# Engineering an antibody Fv against glutaredoxin-2

The starting design is an antibody Fv with no well-defined position on its target, vertebrate mitochondrial glutaredoxin-2. All structures and binding outcomes here are computed, not measured.

Target sequence: MGNALWTRPPDTAEGEYVRDTVASNCVVIFSKTACPYCTMAKRAFDEIGARYLAVELDRRADGRALQQALALATGARTVPQVFVNGRCIGGGTETQRLSQQGRLAALVAKCRLPDAGTANAEAAGAER

Starting design: VH: EVKLQQSGAELARPGTSVKLSCKASGYTSTGDSIQWIKQRPGQGLEWIGAVNLDTGYTRFSQKFKGKATLTADKSSSTAYMQLSSLSSEDSAVYFCARILWSSDFFIDLGMDYWGQGTSVTVSA VL: DIVMTQSQKFMSTSIGDRVSITCKASQNIGNRVAWYQQKPGQSPKLLIYSADTRHTGVPDRFIGSESGTDFTLTISNMQSEDLADYFCQQLLTSLLAFGAGTKLELK

HC and LC denote the antibody's heavy and light chains, each numbered sequentially from its first residue. Each candidate is built from, and compared with, the baseline, meaning the best design so far.

## 1. HC Ser103Tyr, LC Arg32Tyr and LC Leu92Phe

The first candidate puts aromatic rings into CDR-H3, CDR-L1 and CDR-L3, at positions with no reliable contacts yet. The combination is predicted to impair binding. The Fv remains unsettled, so contacts cannot explain the decline, and the starting design stays the baseline.

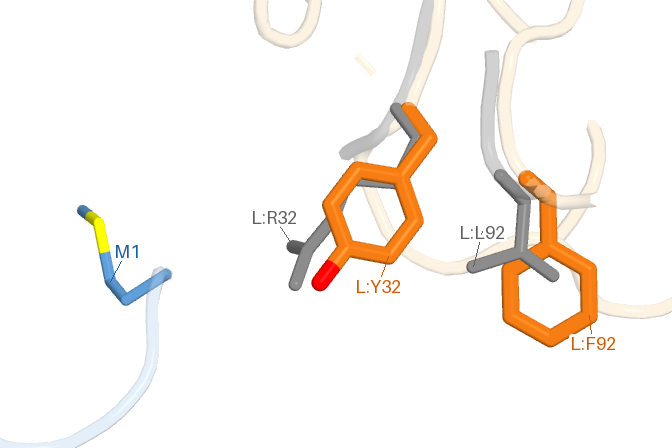
LC Leu92Phe and Arg32Tyr with target Met1, the old binder laid onto the new pose (old side chains gray, new ones orange, target residues blue). In every panel, a dashed line is a polar contact in that particular model; the text follows the consensus of the predictions, so the two can differ.

## 2. LC Ser94Tyr

A small CDR-L3 serine, with no established partner, becomes a bulky tyrosine. This mutation is predicted to impair binding and is dropped. Again no dependable pose emerges to suggest why.

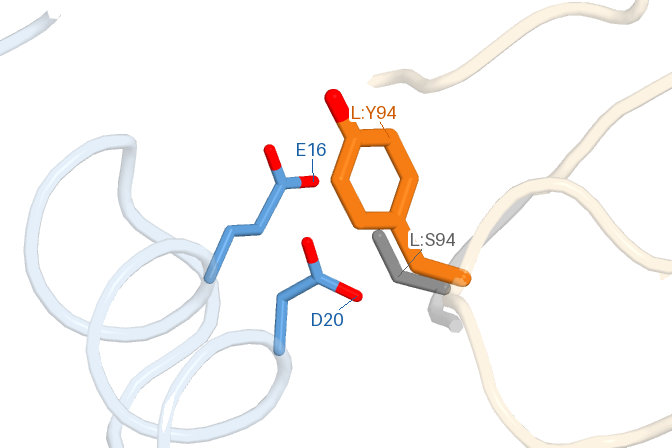
LC Ser94Tyr with target Glu16 and Asp20.

## 3. HC Asp108Lys

This mutation reverses the charge of a CDR-H3 residue whose contacts are so far undefined. It is predicted to improve binding greatly, and the candidate becomes the baseline.

The Fv now takes a definite position, with HC Lys108 forming a salt bridge to Asp20 on a target helix. An aspartate in the same place would probably be repelled, so the gain may come from removing negative charge as well as from adding positive charge.

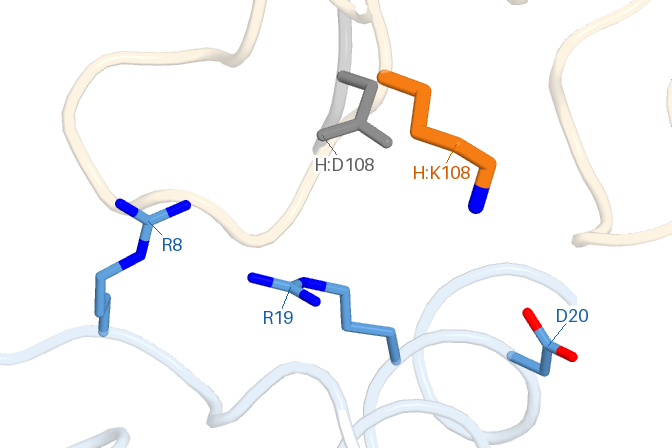
HC Asp108Lys with target Arg8, Arg19 and Asp20.

## 4. HC Ser33Glu and Asp104Thr

In CDR-H1, Ser33 grazes target Asp11, while Asp104 in CDR-H3 forms a salt bridge with target Arg87. Replacing both is predicted to impair binding severely, so neither change is kept.

The Fv loses its defined pose. Threonine cannot supply the salt bridge, and glutamate may bring like charges together near target Asp11. Either could be responsible.

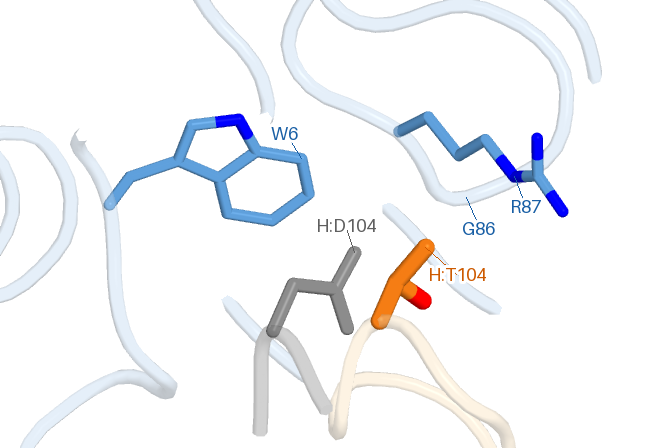
HC Asp104Thr with target Trp6, Gly86 and Arg87.

## 5. HC Gly31Ala, Phe105Tyr and Phe106His

Gly31 in CDR-H1 brushes target Arg8 and Asp11. In CDR-H3, Phe105 lies against target Arg8 and hydrogen-bonds through the backbone to Arg19, while Phe106 rests on target Pro9, Ala73 and Phe83. Together, the mutations are predicted to impair binding sharply, and the baseline stands.

No reliable pose survives. Polar histidine may be a poor match for the hydrophobic patch under HC Phe106, although the other mutations could also contribute.

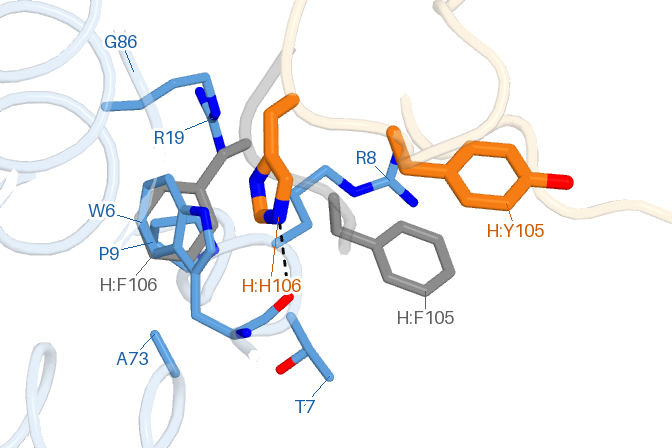
HC Phe106His and Phe105Tyr with target residues including Arg8, Pro9, Arg19 and Ala73.

## 6. HC Asp104Glu

The aspartate paired with target Arg87 keeps its charge but gains a methylene group. This mutation is predicted to impair binding greatly and is discarded.

The Fv's placement becomes uncertain again. Since the charge is unchanged, side-chain length probably matters, either for positioning the carboxylate or for shaping CDR-H3.

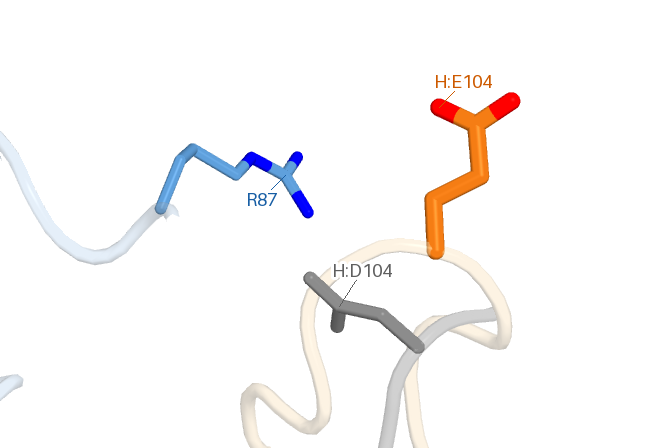
HC Asp104Glu with target Arg87, the variant laid onto the earlier design's pose.

## 7. HC Asn52Ser and Trp101Tyr

Asn52 in CDR-H2 touches and hydrogen-bonds to Asp11 in a target loop, and Trp101 in CDR-H3 leans on target Arg19. The pair of smaller replacements is predicted to improve binding, and both enter the baseline.

HC Ser52 and Tyr101 preserve those interactions, and LC Ser94 gains contact with target Glu16. Less bulk may let the Fv settle closer, but the two mutations' contributions cannot be separated.

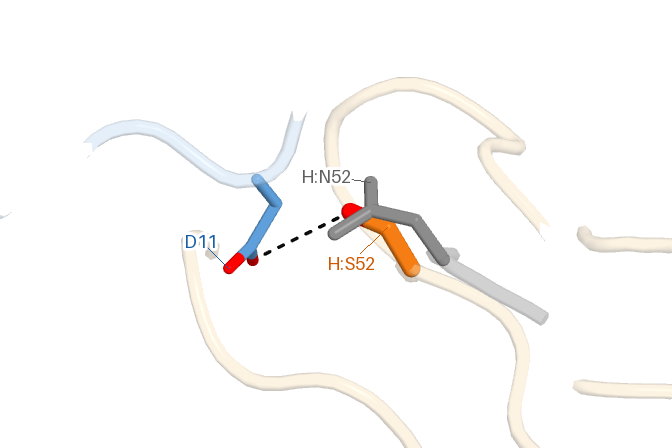
HC Asn52Ser with target Asp11.

## 8. HC Asp104Glu and LC Leu92Ile

Glutamate again replaces the partner of target Arg87, now alongside a CDR-L3 mutation at a leucine that touches target Ala23. The candidate is predicted to impair binding heavily and is set aside.

HC Glu104 retains the salt bridge, LC Ile92 shifts to target Ser24, and LC Arg32 reaches target Leu113. These contacts do not explain the loss. Glutamate is the likelier cause, given its effect alone in candidate 6.

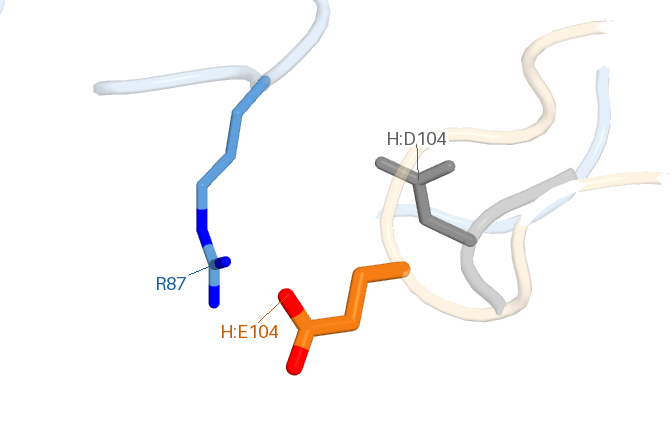
HC Asp104Glu with target Arg87, the old binder laid onto the new pose.

## 9. HC Tyr57Glu, Tyr101Trp and Phe106Met

Tyr57 in CDR-H2 covers target Asp11, Thr12, Ala13 and Glu16, hydrogen-bonding to the last. HC Tyr101 meets target Arg19, and HC Phe106 sits on target Pro9, Ala73, Thr74 and Phe83. Changing all three is predicted to impair binding drastically, leaving the baseline unchanged.

The pose becomes undefined. HC Glu57 is a plausible cause, since it trades a broad ring for a negative charge beside two target acids, but it is not tested alone.

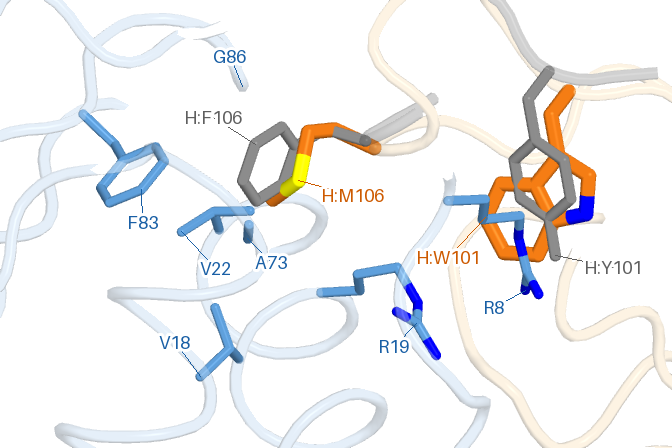
HC Phe106Met and Tyr101Trp with target residues including Arg19, Val22, Ala73 and Phe83.

## 10. HC Ile107Leu, HC Lys108Asn and LC Leu92Ile

In CDR-H3, Ile107 only skims target Gly86 and Arg87, while Lys108 pairs with target Asp20. LC Leu92 touches target Ala23. This set is predicted to improve binding substantially and becomes the baseline.

HC Leu107 now nestles against target Ala23 and Leu113, and HC Asn108 hydrogen-bonds to target Arg19, so a positive charge at 108 is not essential. LC Ile92 contacts target Ser24 and Pro114. In CDR-L1, Asn31 gains a backbone-to-backbone hydrogen bond with target Arg112, and Arg32 meets target Leu113.

A wider grip on the target's 112–114 loop probably outweighs a new close approach between the like charges of HC Asp54 and target Asp11.

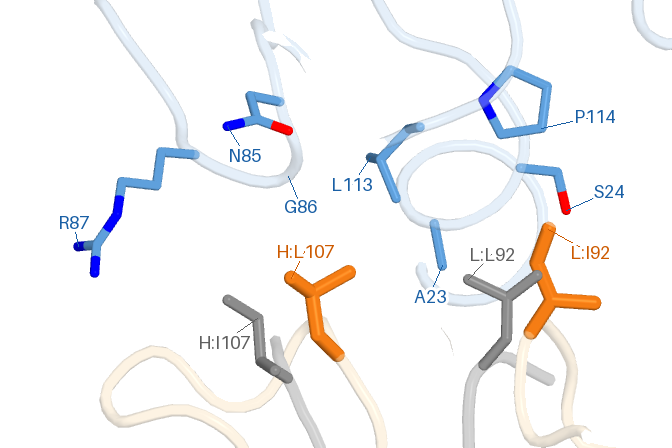
LC Leu92Ile and HC Ile107Leu with target residues including Ala23, Ser24, Leu113 and Pro114.

## 11. HC Leu107Thr, LC Asn31Ser and LC Ser50Pro

HC Leu107 contacts target Ala23 and Leu113. LC Asn31 lies against target Arg112 and bonds to its backbone, while Ser50 in CDR-L2 just reaches the same arginine. The mutations are predicted to impair binding markedly, and none is retained.

HC Thr107 and LC Pro50 have no lasting contacts, and LC Ser31 only grazes target Arg112. The LC Asp52 salt bridge to that arginine disappears, as does the HC Phe105 bond to target Arg19. New contacts from HC Gly31 and Tyr101 to target Arg8, and relief of the HC Asp54 repulsion, apparently cannot compensate.

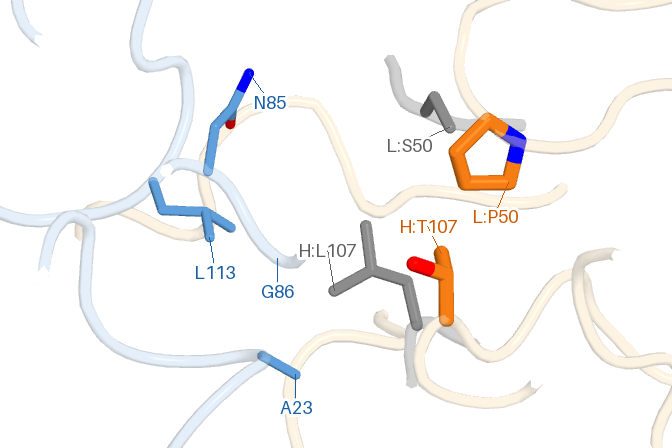
HC Leu107Thr and LC Ser50Pro with target Ala23, Asn85, Gly86 and Leu113.

## 12. HC Ser52Leu

Leucine replaces the serine that hydrogen-bonds to target Asp11. This single mutation is predicted to impair binding strongly, so serine stays.

HC Leu52 still touches target Asp11 but cannot bond to it. HC Tyr57 loses contact with that aspartate, although HC Arg59 gains packing against target Glu16. The carboxylate seems to need a compact polar partner, which both serine and asparagine provide.

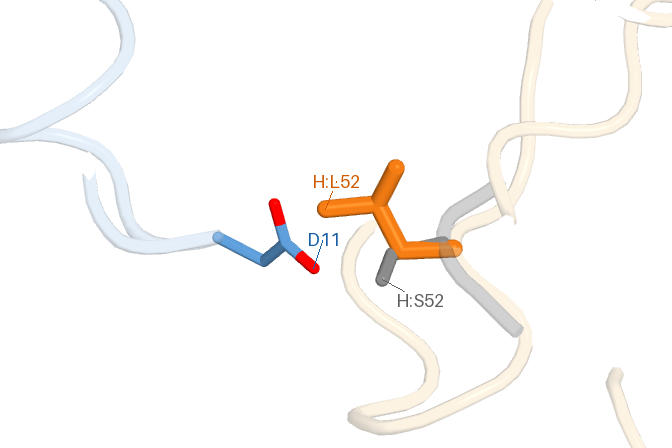
HC Ser52Leu with target Asp11.

## 13. LC Ile92Leu

The isoleucine touching target Ser24 and Pro114 reverts to leucine. The reversal is predicted to impair binding greatly, and isoleucine is kept.

LC Leu92 holds target Ser24 but loses Pro114. The two side chains are isomers, so isoleucine's branch nearer the backbone probably gives the better fit. This isolates a benefit of LC Ile92 in the current baseline, though it could not rescue candidate 8.

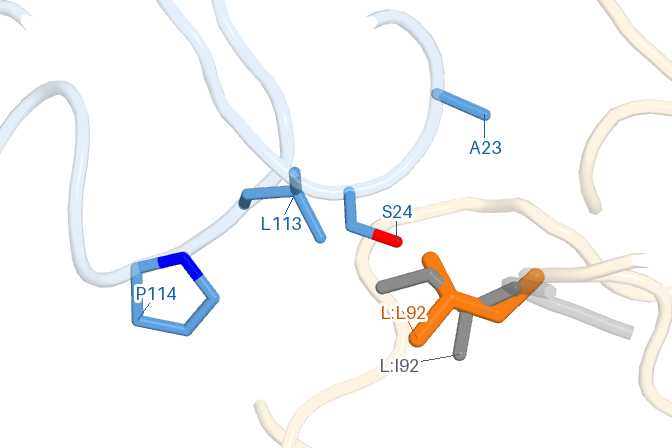
LC Ile92Leu with target Ala23, Ser24, Leu113 and Pro114.

## 14. HC Phe106Leu

An aliphatic side chain replaces the ring lying among target Pro9, Arg19, Val22, Ala73 and Phe83. It is predicted to leave binding about the same, and the baseline is retained.

HC Leu106 keeps target Pro9, Val22 and Phe83 but gives up Arg19 and Ala73, while HC Leu107 loses target Leu113. Covering the patch's hydrophobic center appears to matter more than aromaticity.

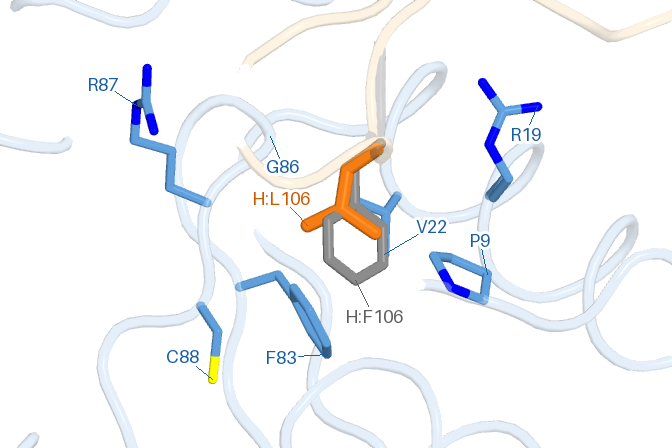
HC Phe106Leu with target residues including Pro9, Arg19, Val22 and Phe83.

## 15. HC Phe106Tyr

The same ring, in the same patch, gains a hydroxyl. Predicted binding is essentially unchanged, so phenylalanine stays.

HC Tyr106 preserves the packing and adds a hydrogen bond to the backbone of target Ala73. That bond may merely repay the cost of removing water from the hydroxyl.

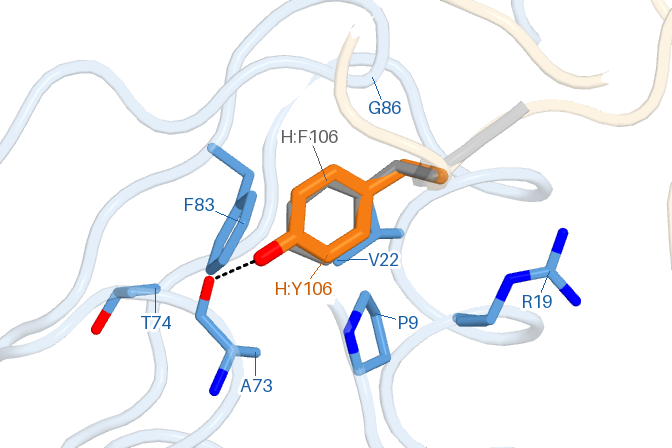
HC Phe106Tyr with target residues including Pro9, Val22, Ala73 and Phe83.

## The resulting design

Candidate 10 is the best overall, with a well-defined modelled interface and far better predicted binding than the start. It carries HC Asn52Ser, Trp101Tyr, Ile107Leu and Asp108Asn, together with LC Leu92Ile.

Final design: VH: EVKLQQSGAELARPGTSVKLSCKASGYTSTGDSIQWIKQRPGQGLEWIGAVSLDTGYTRFSQKFKGKATLTADKSSSTAYMQLSSLSSEDSAVYFCARILYSSDFFLNLGMDYWGQGTSVTVSA VL: DIVMTQSQKFMSTSIGDRVSITCKASQNIGNRVAWYQQKPGQSPKLLIYSADTRHTGVPDRFIGSESGTDFTLTISNMQSEDLADYFCQQLITSLLAFGAGTKLELK

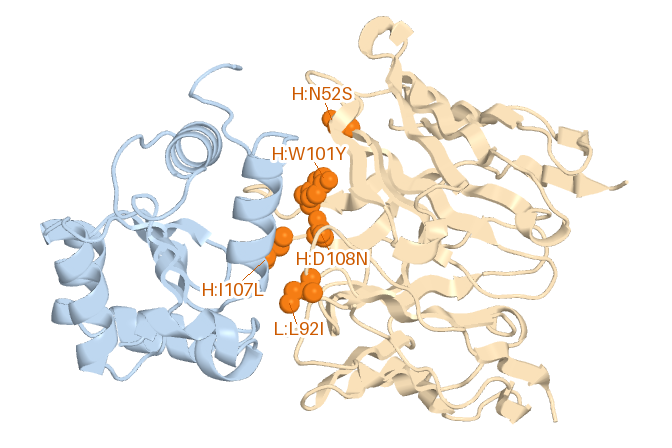
The final complex, with the target pale blue, the binder pale orange and side chains that differ from the start as orange spheres.

## What this target wants from a binder

The predictions favor hydrophobic side chains at the center of the site. Phenylalanine, leucine or tyrosine at HC 106 covers target Pro9, Val22 and Phe83. HC Leu107 meets target Ala23 and Leu113, while LC 92 prefers isoleucine to leucine beside target Ser24 and Pro114. HC Phe105 and Tyr101 lie against target Arg8 and Arg19, respectively.

Around this center, the models favor matched polar partners. Target Asp11 suits a small hydrogen-bond donor at HC 52, and target Glu16 takes HC Tyr57, HC Arg59 and LC Ser94, which also bonds to target Asp20. HC Asn108 bonds to target Arg19, and HC Asp32 pairs with target Arg8. Target Arg112 is held by LC Asn31, Asp52 and Glu66.

The predictions argue against aspartate at HC 108, leucine at HC 52 and glutamate in place of HC Asp104, even though the final modelled contacts omit that aspartate's salt bridge. More tentatively, because the evidence comes from combined mutations, they discourage adding acids near target Asp11 and Glu16 or loosening the hold on the target's 112–114 loop.